Substitutions in a minibinder against a Brassicaceae beta-1,3-N-acetylglucosaminyltransferase family protein

The target was a beta-1,3-N-acetylglucosaminyltransferase family protein from Brassicaceae, possibly a single domain of it. The site was a surface of strands and adjoining loops, with hydrophobic side chains lying among polar and charged ones.

Target sequence: MASHKLICLVIFFAFITQGYGCEELTLTQSKTGKMVQNKPEWEVKVTNSCPCQFLNTRLSCTGFKSVTPVEISVLAKPTSGDDACLLNNGLIISKNENLSFKYVWDTSYDFKIIYTDINCS

Starting design, an 88-residue minibinder: HNYRVSLEQEGENEWAITVDFDDGSKLIIHIVYQPGNPYSPPILNLFAILYDDPDREKVDEVLKELVEELRKRLPEDVKITLEIFEAQ

In silico complex, binder last:
């Protein structure tokens, strides 16, 4: 318990104001052209072309399967057994940022953004 | 308990606390601050990611103590959320 006091570090509060109409993160998916274990590799790309920030973003992942692991920093599964995966460690996706991950399966998985926090101000 | 703790800022309003346990397992707590507006209070989101199957009792104790210390230092109107995930 002696080291837990080091966990309580200073939290910075910063405020950014900007807002105008914005829709949503763009999610697209395509084959990379690579085969692994005789299954196609798929790439999912998430893009923010919006001036707003998106965070705490959750993708549907019920029944999702891949013969290769998805990169740890991109998609994490809740321990609660819920069927919504955390994108980007919950971190902010700013304007013009994009991220991607790959998986390998016989068919594409239809990922949907089922929740995200949006900050436009 | 013997674990190492570090804090790193990942961006504006984003931080990560890394807890390295003696058995080589790890807990990374990603922290995001959402400033409030006239319609919503400010929120501090904690996303705790487990690496290499850490002892869950140790994880729960660290998280409980962190939330308690944050609560003491934050204004009462800041909402704190905590969710736990396993690295994929």
């Amino acid at each position: 318990m002696a080291s837990h006091k080091l966990i309580c570090l200073v939290i910075f509060f910063a405020f950014i104001t900007q807002g105008y109409g914005c829709e949503e993160l763009t999610l697209t998916q395509s084959k990379t052209g690579k085969m692994v274990q005789n299954k196609p590799e798929w790439e999912v790309k998430v893009t923010n072309s919006c001036p707003c920030q998106f965070l705490n973003t959750r993708l549907s992942c019920t029944g999702f399967k891949s013969v290769t692991p998805v990169e740890i920093s991109v998609l994490a599964k809740p321990t609660s057994g819920d069927d919504a995966c955390l994108l980007n460690n919950g971190l902010i996706i700013s304007k013009n940022e994009n991220l991607s991950f790959k998986y390998v399966w016989d068919t594409s998985y239809d990922f949907k953004i089922i929740y995200t926090d949006i900050n436009c101000s | 308990h013997n674990y190492r703790v570090s804090l790193e800022q990942e961006g504006e309003n984003e931080w990560a606390i890394t807890v390295d346990f003696d058995d080589g397992s790890k807990l990374i707590i990603h922290i995001v601050y959402q400033p409030g507006n006239p319609y919503s209070p400010p929120i501090l989101n904690l996303f705790a990611i487990l690496y290499d199957d850490p002892d869950r009792e140790k994880v729960d104790e660290v998280l409980k103590e962190l939330v308690e210390e944050l609560r003491k230092r934050l204004p009462e109107d800041v909402k704190i959320t905590l969710e736990i995930f396993e690295a994929q």

All structures and outcomes here were computed, and none was checked by experiment. In the starting model, the binder's sheet lay against target residues including L55, R58, I72, K77 to T79, L86 and N89 to I92. Each mutant was made from the running best, initially the starting design, and compared with it.

The predicted binding outcome for H30R, with the running best as the point of comparison, was a large loss. H30, on binder strand 3, had hydrogen-bonded to target N89 and rested against N89 and L91. With arginine there, the binder could not be placed reliably. The longer, positively charged side chain probably could not reproduce the fit of the compact ring against this loop.

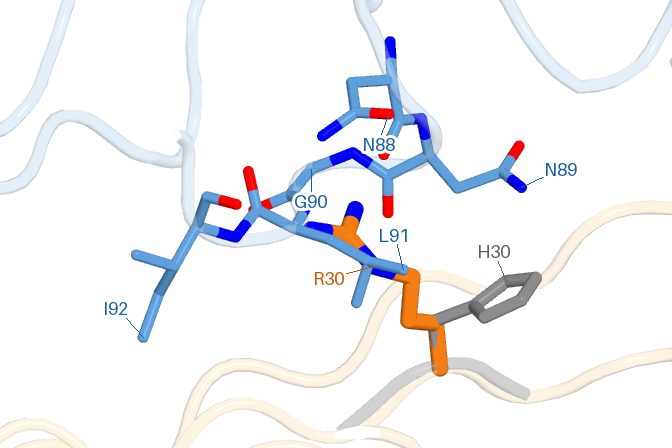
H30R laid onto the earlier design's pose, with the old side chain in gray, the new one in orange and target residues N88 to I92 in blue. The close-ups each come from a single predicted structure, whose polar contacts are dashed; only those that persist from model to model count as bonds in the text.

As a variant of the running best, Y3K was predicted to be about an equally effective binder. Y3, on binder strand 1, had only grazed target H4, and the lysine found no lasting partner. The pose shifted and binder H30 lost its packing against target L91, apparently at little cost. The substitution was not kept.

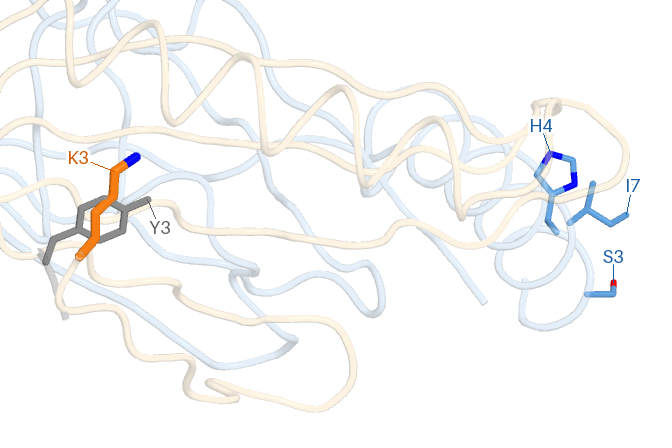
Y3K, shown with target S3, H4 and I7.

E83L sharply weakened predicted affinity for the target. E83, on binder strand 5, had formed a salt bridge with target R58, and the mutant had no dependable binding mode. Leucine carries no charge to pair with arginine, which suggested that the salt bridge helped hold the binder in position.

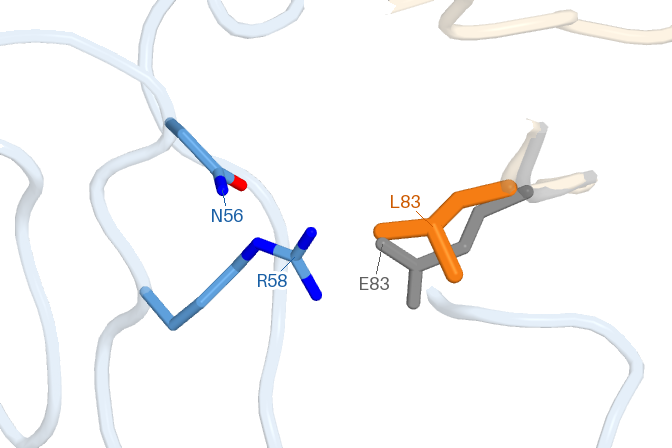
E83L laid onto the earlier design's pose, with target N56 and R58.

Judged against the running best, the R56S mutant's modelled hold on the target was neither appreciably firmer nor looser. R56, on binder helix 1, had brushed target T79, while serine made no persistent contact. Although the pose moved, that marginal contact seemed dispensable. The running best stayed as it was.

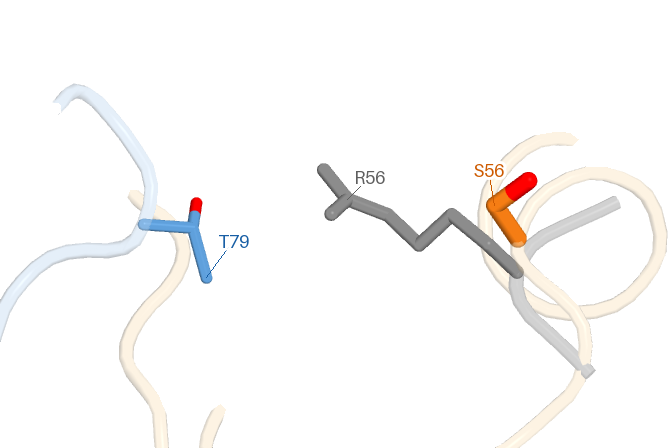
R56S, shown with target T79.

In the model, E61D appeared to leave the binder no better or worse at binding. Neither acid at this position on binder helix 1 engaged the target steadily, so shortening the side chain presumably mattered little. As with Y3K, the pose shifted and binder H30 came away from target L91. E61 was retained.

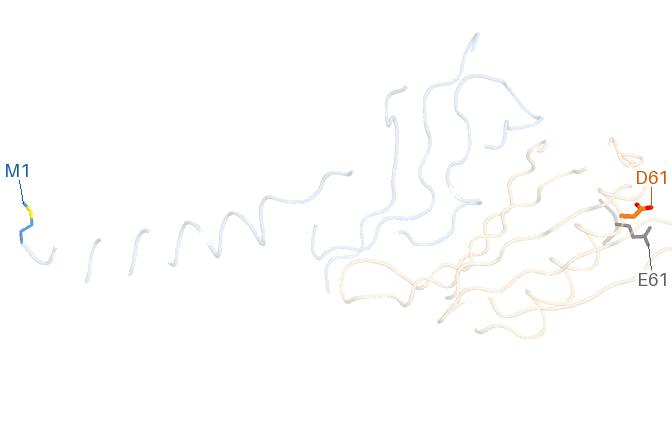
E61D, shown with target M1.

With E12G, the binder was expected to bind about equally well. E12 sat in a binder loop at the fringe of target F15, and glycine had no regular contact there. The side chain appeared to contribute little, and the substitution was not carried forward.

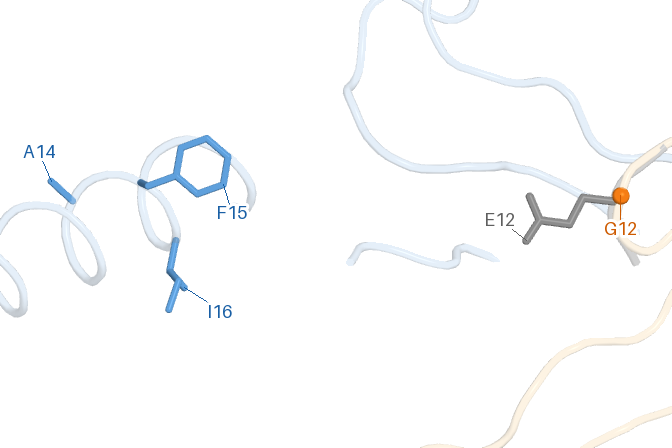
E12G, shown with target A14, F15 and I16.

For E83H, the computed outcome relative to the running best was a large loss in binding. The substitution removed the binder carboxylate that paired with target R58, and no trustworthy pose emerged. Histidine can form hydrogen bonds but offers no negative charge. Taken with E83L, this suggested that polarity alone was not enough opposite the arginine.

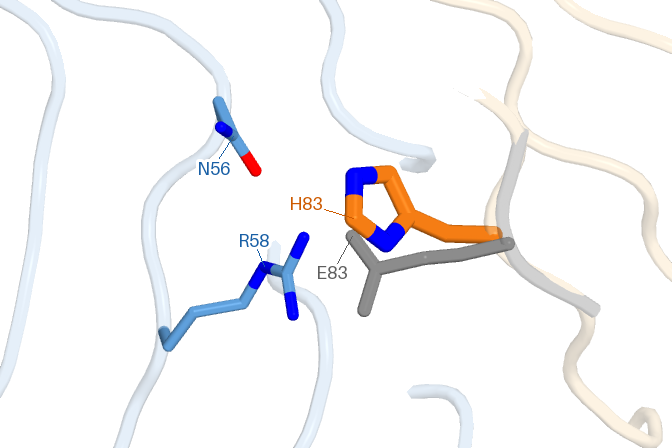
E83H laid onto the earlier design's pose, with target N56 and R58.

The E14W mutant was predicted to be a much weaker binder than the running best. E14, on binder strand 2, had lain against target L91 and I92 and hydrogen-bonded to the I92 backbone. The mutant's placement was uncertain. Tryptophan might seem suited to such hydrophobic neighbours, but it is bulky and cannot accept a backbone hydrogen bond as a carboxylate does, and either difference could have been responsible.

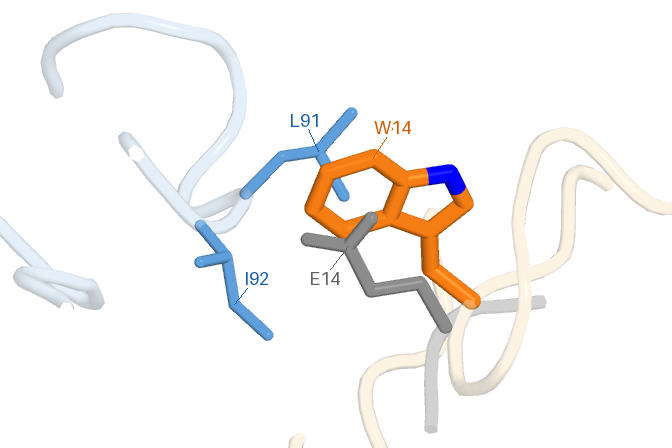
E14W, shown with target L91 and I92.

H30D greatly weakened modelled affinity. The binder histidine's hydrogen bond to target N89 and its packing against N89 and L91 gave way to a complex with no well-defined arrangement. Since both a long positive residue and a short negative one had fared badly, the position probably depended on histidine's shape and hydrogen-bonding geometry more than on any one charge.

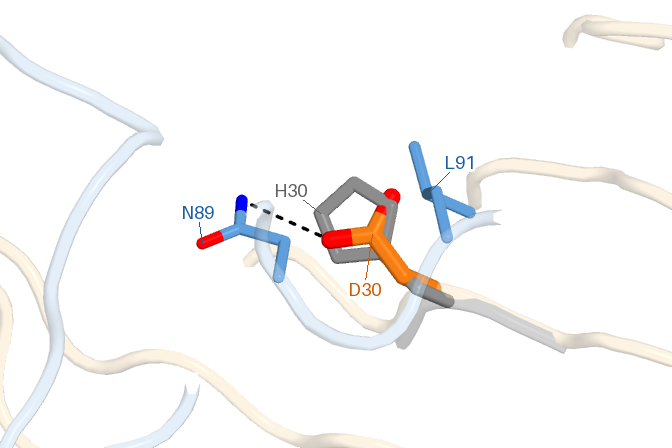
H30D, shown with target N89 and L91.

Against the running best, the F47M mutant's predicted hold was far looser. F47, on binder strand 4, had nestled against target N56, L86, N89 and G90, whereas the methionine mutant could not be positioned with confidence. Methionine is hydrophobic too, but narrow and flexible, so this patch seemed to need the broad, rigid face of a ring.

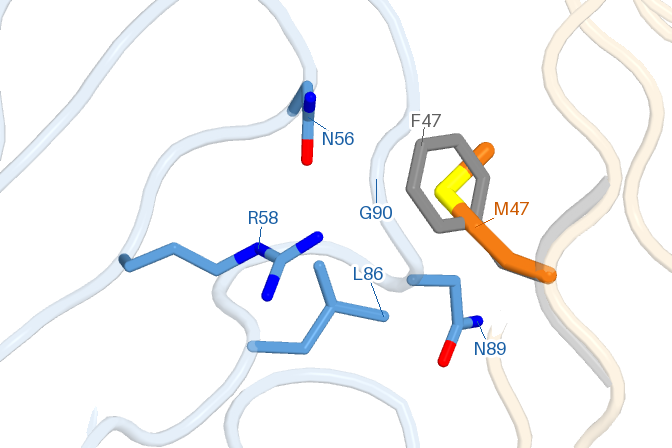
F47M laid onto the earlier design's pose, with target N56, R58, L86, N89 and G90.

In the model, E14R appeared to leave the binder much worse at binding. No reliable pose replaced the one in which binder E14 had met target L91 and I92. Arginine retains an aliphatic stretch for packing but reverses the charge and donates hydrogen bonds. Like tryptophan, it is larger than glutamate and lacks an acceptor for the I92 backbone, a plausible common cause of both losses.

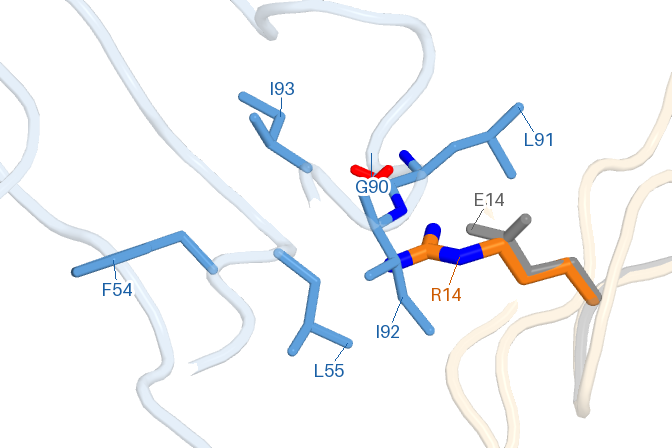
E14R laid onto the earlier design's pose, with target F54, L55 and G90 to I93.

With I49L, the binder was expected to bind far better. I49, on binder strand 4, had made only glancing contact with target A76, L86 and N89, whereas leucine settled against target I72. On binder strand 5, I84 gained packing with target T79 and E86 with target K77, although E83 came close to the like-charged target D82. Moving the side chain's branch one carbon outward probably let it reach I72 and seated the neighbouring strand more snugly. This mutant became the running best.

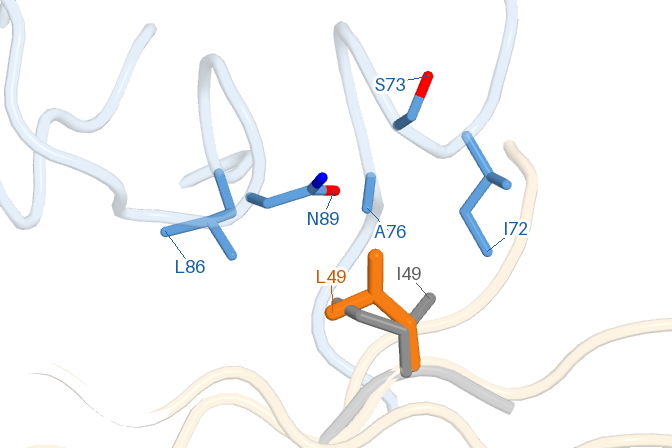
I49L, shown with target I72, S73, A76, L86 and N89.

The predicted binding outcome for E86F, compared with the new running best, was a loss. E86, on binder strand 5, had shared a backbone hydrogen bond with target K77 and leaned against K77 and T79. Phenylalanine kept the hydrogen bond and the T79 contact but not the K77 packing. Binder L49 also lost target I72, and binder Q88 lost target F64. The ring may have unsettled this side of the interface, and it offered no negative charge near the lysine.

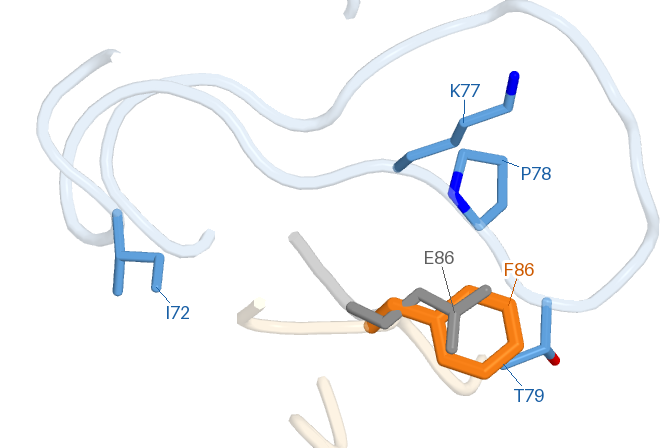
E86F, shown with target I72, K77, P78 and T79.

As a variant of the running best, E83W was modelled as a far weaker binder. It removed the binder's negative charge near target D82, but also the salt bridge to target R58, and no convincing complex resulted. With hydrophobic, polar and large aromatic replacements all doing badly, the attraction to R58 seemed to outweigh any repulsion from D82.

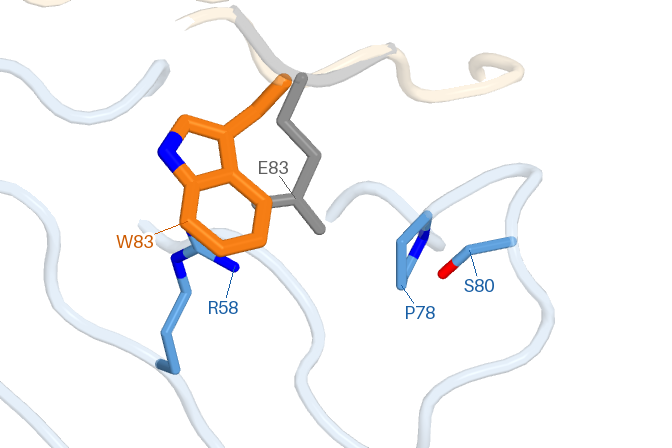
E83W laid onto the earlier design's pose, with target R58, P78 and S80.

R73K improved predicted affinity for the target. The position lay on binder helix 1, and neither arginine nor lysine was in sustained contact with the target, so the contacts did not explain the gain. R73K joined I49L in the running best.

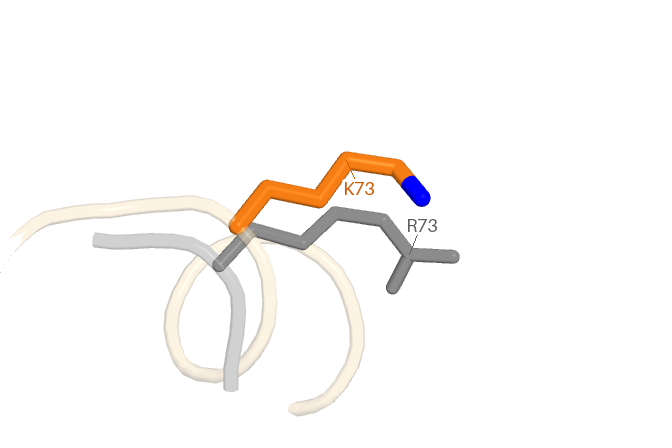
R73K, with no target residue close enough to be drawn.

Judged against the running best, the E86D mutant's computed hold was much looser. Aspartate preserved what binder E86 did in that design, the backbone hydrogen bond with target K77 and the packing against T79, but binder I84 lost its own packing against T79. That small change accounted poorly for so large a loss. Since the charge was unchanged, glutamate's length may have mattered, or aspartate's lower preference for strands.

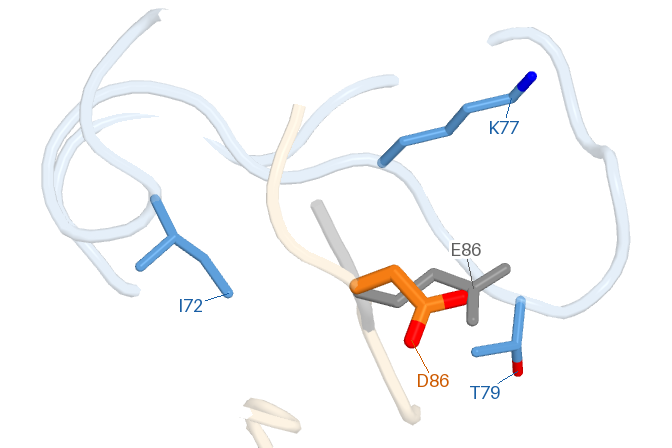
E86D, shown with target I72, K77 and T79.

In the model, Q88V appeared to leave the binder better at binding. Q88, in the loop at the binder's C-terminus, had only skimmed target F64, L75, A76 and K77. Valine packed against these and reached V70 as well. A compact nonpolar side chain probably suited this largely hydrophobic patch better than a flexible amide did. The substitution was kept.

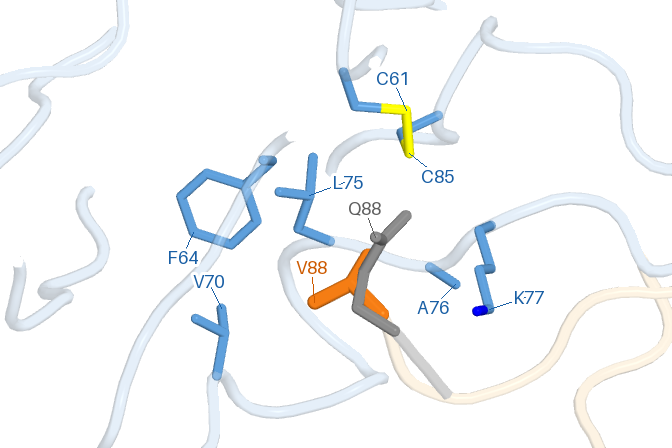
Q88V, shown with target residues including F64, V70, L75, A76 and K77.

The best design overall was I49L+R73K+Q88V. It was predicted to bind far better than the starting design, and its interface was modelled with confidence.

Final sequence: HNYRVSLEQEGENEWAITVDFDDGSKLIIHIVYQPGNPYSPPILNLFALLYDDPDREKVDEVLKELVEELRKKLPEDVKITLEIFEAV

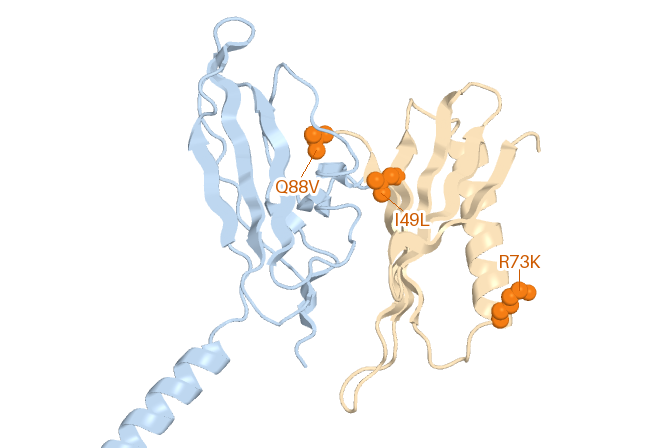
The whole final complex, with the target in pale blue, the binder in pale orange and the side chains of I49L, R73K and Q88V as orange spheres.

Overall, the predictions favored a binder whose strand 5 paired with the target backbone, I84 with target T79 and E86 with target K77, supported by closely matched side chains. They favored glutamate at binder position 83 for target R58, glutamate at 14 for the target I92 backbone, histidine at 30 for target N89 and phenylalanine at 47 for the patch around target L86 and G90. Glutamate was also preferred at 86, over both a shorter acid and an aromatic ring. Binder V32, Q34, Y51 and F85 contributed contacts too, but were never varied.

At the interface, the predicted gains came from turning marginal contacts into aliphatic packing, with leucine at binder position 49 against target I72 and valine at 88 against target F64, V70 and L75. Lysine was favored at binder position 73 for no evident structural reason, while the substitutions tried at 3, 12, 56 and 61 made little difference. The predictions argued against removing the acid opposite target R58, putting bulky residues at binder position 14, exchanging H30 for arginine or aspartate, and assuming that conservative substitutions such as F47M or E86D would be harmless.